The binder covers a mostly helical patch on the lysozyme inhibitor LprI-like N-terminal domain-containing protein from Pseudomonas turukhanskensis, taking in a short loop with a tryptophan, the helix that follows it, and a few residues near the N-terminus.

Target sequence: MPKWEKVRNDVEKRWAFLLQQAGQEPNPTSLKDLQAARSSWENYRDSFCESVSRTYGGAWASSHEADCRTRVGEDFLKSSSGYGW

Starting antibody Fv: VH: EVQLVESGPALVKPTQTLTLTCSFSGFSLSTDGLVVSWIRQPPGKALEWLALIEYFRDRDYITYSSSLKTRLTISKDTSKSQVVLTMTNMDPVDTATYYCARLIPIDEPFDVGFDLWGRGTLVTVSS VL: QPVLTQPPSASGTPGQRVTISCSGSSSNIEKLSISWYQQVPGTAPKLLIYGDSKRPSGVPDRFSGSKSATSASLAISGLQSEDEADYYCAAIDFSGSEPLVFGGGTKLTVL

Binder residues carry HC or LC for the heavy or light chain, and unprefixed residues are the target's. Numbering runs sequentially along each chain. All structures and binding outcomes here are computed rather than measured.

In the starting model, CDR-H2 lies along G57 through E65, CDR-H3 reaches K3, W4 and the helix from S63 to D67, and CDR-L3 joins the heavy chain around W60. Each round is compared with the parent, meaning the best design so far.

In round 1, the HC P105->I + LC E98->G variant is likely to bind about as well as the parent. In CDR-H3, the isoleucine trades proline's contact with W4 for S62 and S63, and HC P109 also loses some packing. In CDR-L3, the glycine gains a backbone hydrogen bond to W60 while LC D93 loses one. Gains and losses may cancel, and neither mutation is kept.

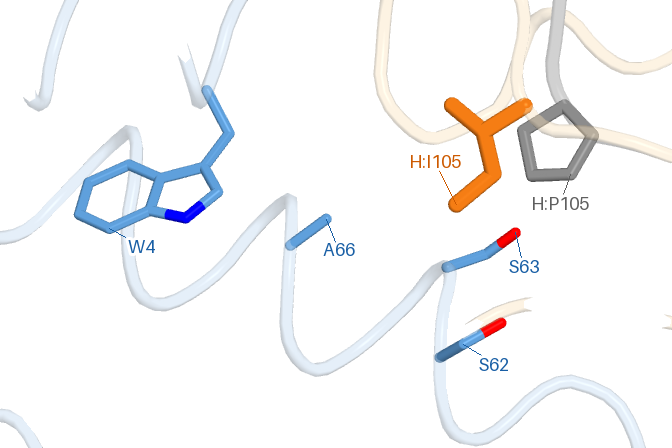
HC P105->I near W4, S62, S63 and A66, with the old side chain gray, the new one orange and target residues blue. The close-ups each come from a single predicted structure, whose polar contacts are dashed; a bond that most other predictions lack is treated as absent in the text.

With HC E54->Q + HC P109->D in round 2, the binder is expected to bind less tightly. The parent's glutamate hydrogen-bonds to S62 and the backbone of A61 and S62, while the proline rests against W4, S63, A66 and D67. The variant cannot be placed reliably. An amide may suit those backbone groups less well, or aspartate may repel D67, but the pair doesn't separate these ideas.

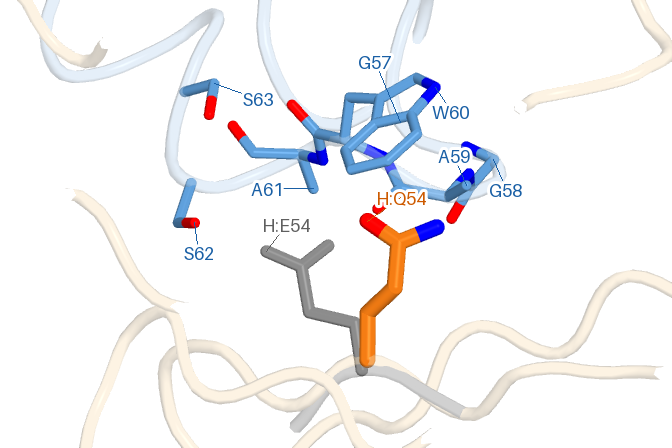
HC E54->Q beside G57 through S63, with the variant overlaid on the parent's pose.

Round 3 makes one change in CDR-H2, HC R57->F, and the predicted outcome is an improvement. The arginine forms a salt bridge with E65 but also sits close to the positive R69. Phenylalanine gives up the bridge and lies against R69, so replacing repulsion with a ring that suits arginine plausibly outweighs the loss. Other contacts shift too, with HC D32 meeting W4 as HC P109 leaves it. This becomes the parent.

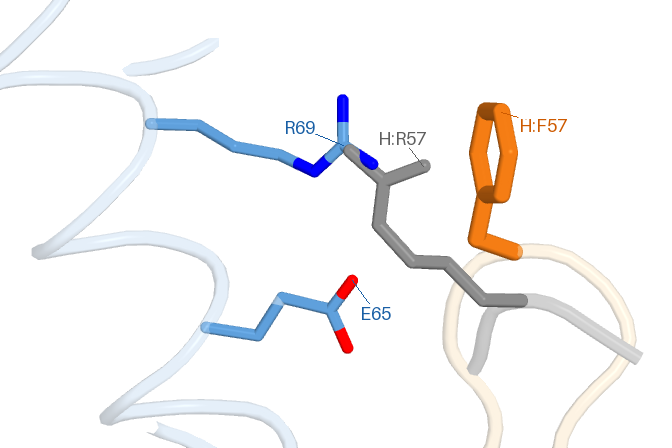
HC R57->F with E65 and R69, the old binder overlaid on the new pose.

In round 4, the computed effect of LC S95->D is neutral. This CDR-L3 serine has no consistent target contact, whereas aspartate hydrogen-bonds to H64. The new bond may only repay the cost of taking water from a charged group. The parent stays.

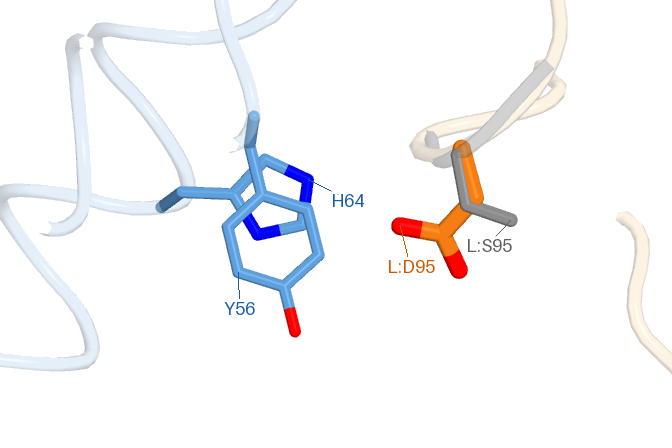
LC S95->D with Y56 and H64.

All told, round 5's HC E108->R variant is predicted to bind more weakly. In the parent, this CDR-H3 glutamate lies against K3 and forms a salt bridge with it. Arginine loses both interactions and puts a positive charge beside the lysine, which probably explains the decline.

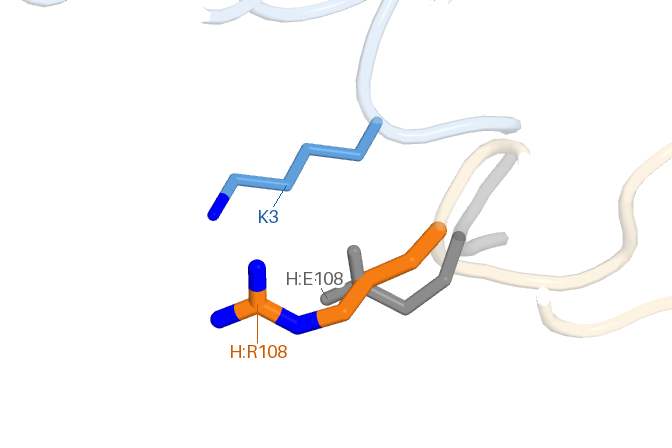
HC E108->R next to K3.

The HC F110->N variant of round 6 is likely to bind far less avidly than the parent. The phenylalanine covers S63, H64 and D67 on the helix. No dependable pose emerges for the variant, but a small polar amide presumably cannot replace that broad contact.

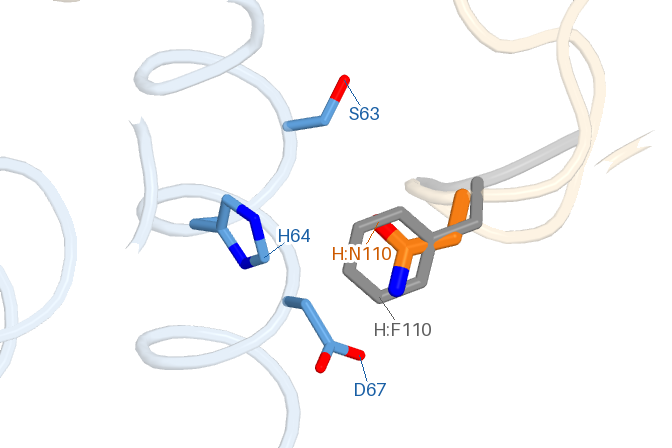
HC F110->N with S63, H64 and D67.

Carrying LC I92->M + LC P99->T in round 7, the binder is predicted to attach with equal firmness. Methionine touches W60 as isoleucine does. Threonine preserves proline's contacts with A59 and W60, including the backbone hydrogen bond to W60. These CDR-L3 positions seem to accept replacements of similar size, though neither is carried forward.

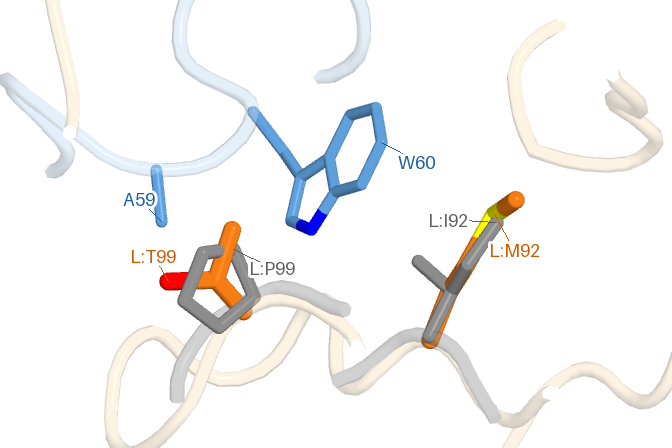
LC I92->M + LC P99->T around A59 and W60.

With HC L52->E + HC P109->Y in round 8, the binder is expected to bind much less tightly. The leucine sits against W60, and the proline against A66 and D67 with a backbone hydrogen bond to S63. The variant's contacts are uncertain. Burying a charge beside the tryptophan could be costly, as could crowding the helix with tyrosine.

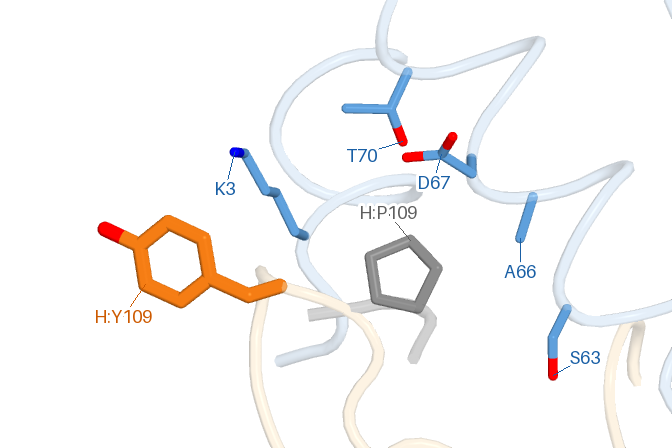
HC P109->Y with K3, S63, A66, D67 and T70, the variant overlaid on the parent's pose.

Round 9 introduces LC P99->Y, and the modelled outcome is a steep decline. The proline sits against A59 and W60, and the variant has no trustworthy pose to compare. Since threonine is tolerated here in round 7, tyrosine's bulk is a likelier cause than the loss of proline itself.

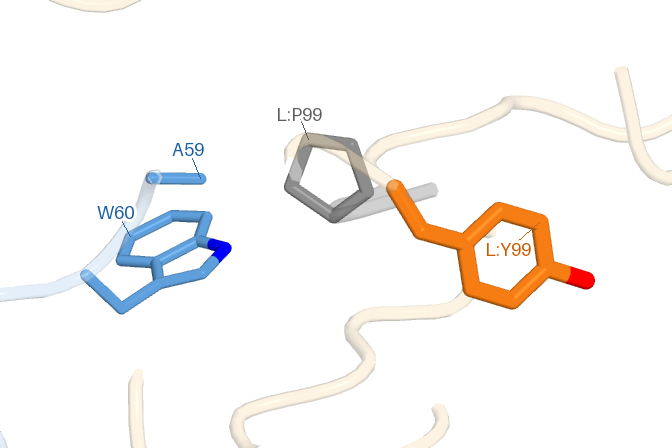
LC P99->Y beside A59 and W60.

In round 10, the predicted effect of HC E108->W is a reduction in binding. Tryptophan finds W4 and A66, but the salt bridge to K3 disappears, along with the backbone hydrogen bond between HC D107 and K3 and the contact between HC P109 and A66. Together with round 5, this suggests that holding K3 matters more here than adding hydrophobic surface.

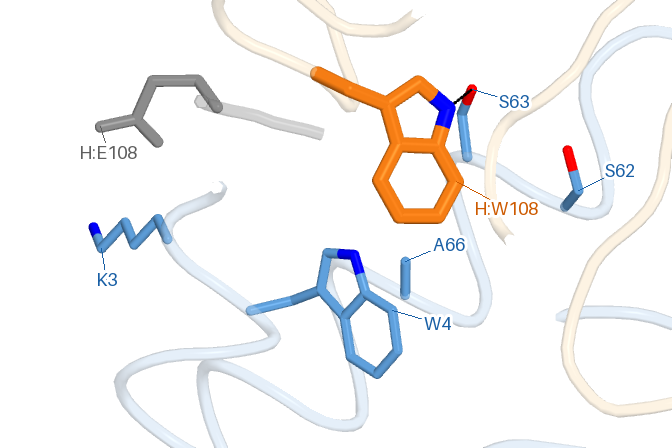
HC E108->W among K3, W4, S62, S63 and A66.

Overall, round 11's HC P109->K + LC F94->W variant is computed to bind far more weakly. In the parent, the proline meets A66 and D67, while the phenylalanine touches W60 and S63 and hydrogen-bonds to H64 through its backbone. Both replacements are larger and might not fit, but the variant's placement is unresolved and neither can be singled out.

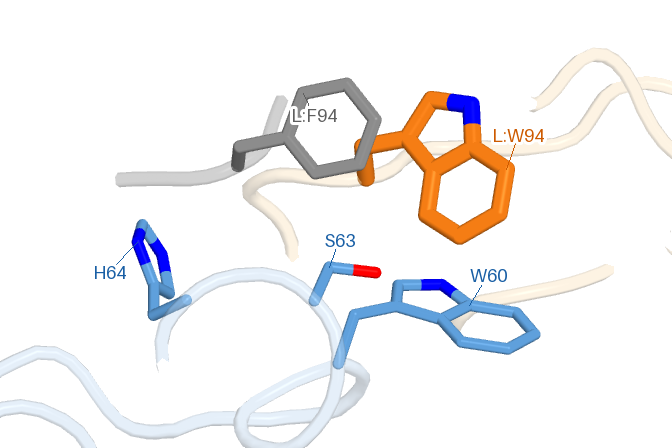
LC F94->W with W60, S63 and H64.

Carrying HC F56->S in round 12, the binder is expected to attach far less firmly. This CDR-H2 ring spans W4, S62, E65, A66 and R69, linking the N-terminal segment to the helix. Where the variant would sit is unclear, but serine is probably much too small to fill that space.

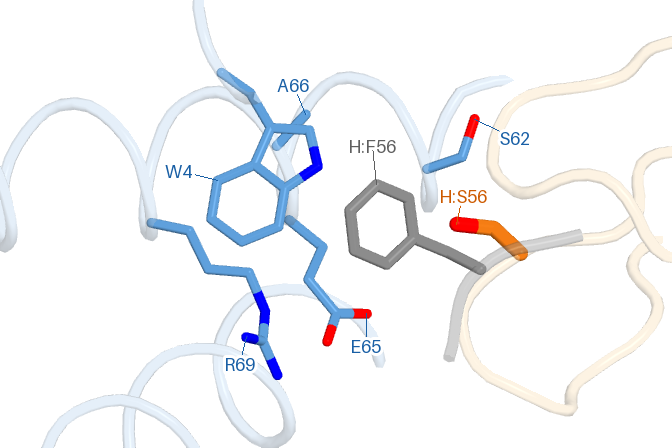
HC F56->S with W4, S62, E65, A66 and R69.

In round 13, the HC D32->G + HC F57->S variant is likely to bind much less avidly than the parent. The mutations remove the CDR-H1 side chain touching W4 and the ring against R69, and no convincing complex results. Either loss could be responsible, and glycine may also loosen its loop.

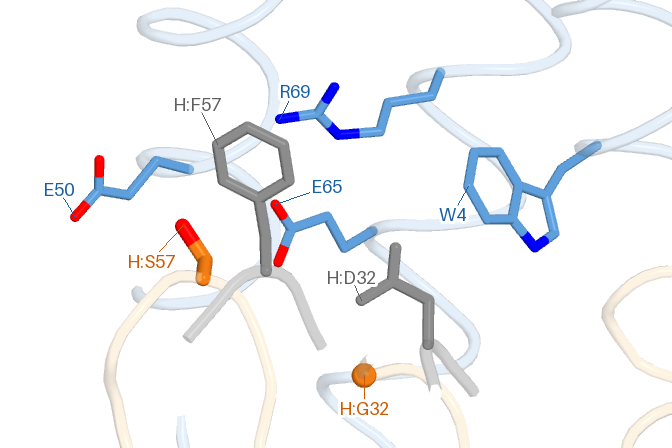
HC D32->G + HC F57->S with W4, E50, E65 and R69, the variant overlaid on the parent's pose.

With HC E54->D + HC F56->Y in round 14, the binder is expected to bind less tightly. Glutamate reaches the backbone of W60, A61 and S62, whereas the shorter aspartate holds only S62. Tyrosine keeps all of phenylalanine's neighbours. That points toward the shortened acid, although a cost from the added hydroxyl cannot be excluded.

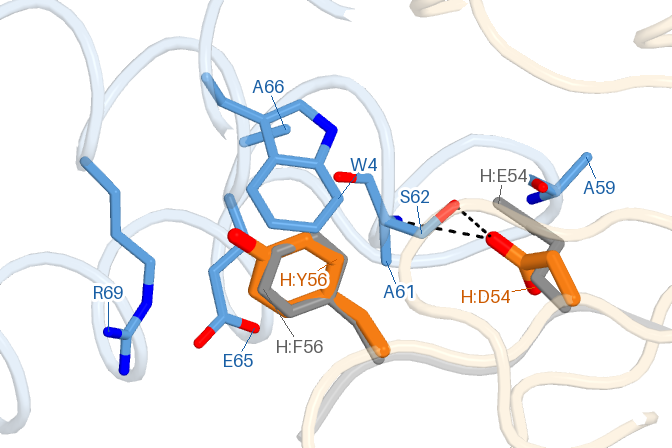
HC E54->D + HC F56->Y with W4, A59, A61, S62, E65, A66 and R69.

Round 15 brings HC P105->I + HC I106->L, and the predicted outcome is a large improvement. In the parent, both CDR-H3 residues merely graze the target's N-terminus. The new isoleucine settles against W4, the leucine only brushes P2, and HC V35 loses contact with W60. Hydrophobic packing on W4 is a plausible explanation, but neither mutation is tested alone. In round 1, with another parent and partner mutation, the same isoleucine meets S62 and S63 with no net gain, so context seems to matter. Both mutations are kept.

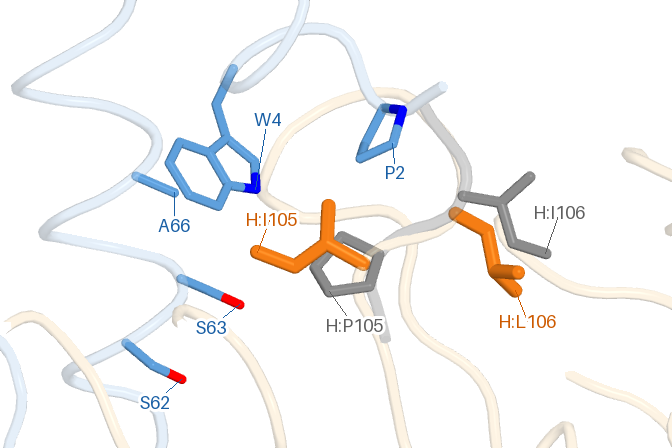
HC P105->I + HC I106->L with P2, W4, S62, S63 and A66.

The best design overall is HC R57->F + HC P105->I + HC I106->L. It is predicted to bind far better than the start, with moderate confidence in the modelled interface.

Final sequence: VH: EVQLVESGPALVKPTQTLTLTCSFSGFSLSTDGLVVSWIRQPPGKALEWLALIEYFFDRDYITYSSSLKTRLTISKDTSKSQVVLTMTNMDPVDTATYYCARLIILDEPFDVGFDLWGRGTLVTVSS VL: QPVLTQPPSASGTPGQRVTISCSGSSSNIEKLSISWYQQVPGTAPKLLIYGDSKRPSGVPDRFSGSKSATSASLAISGLQSEDEADYYCAAIDFSGSEPLVFGGGTKLTVL

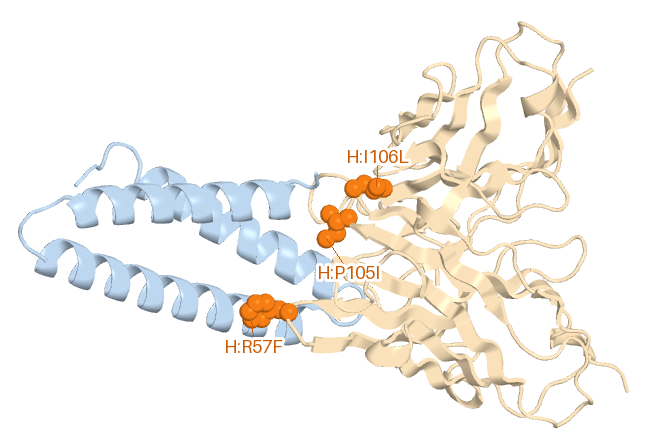
The final complex, with the target pale blue, the binder pale orange and side chains that differ from the start as orange spheres.

For this target, the predictions favor a hydrophobic surround for W60, built from HC L52, HC L103, LC I92, LC F94 and LC P99. They favor aromatic rings along the helix at HC F56, HC F57 and HC F110, and the aliphatic pair HC I105 and HC L106, with the isoleucine against W4. Glutamate is preferred at HC E54, where it reaches the backbone from W60 to S62, and at HC E108, where it pairs with K3. The compact HC P109 looks worth keeping, though it is only ever replaced alongside another mutation. The predictions argue against positive charge facing K3 or R69, small polar residues in place of the helix-facing rings, and a bulky side chain in place of LC P99.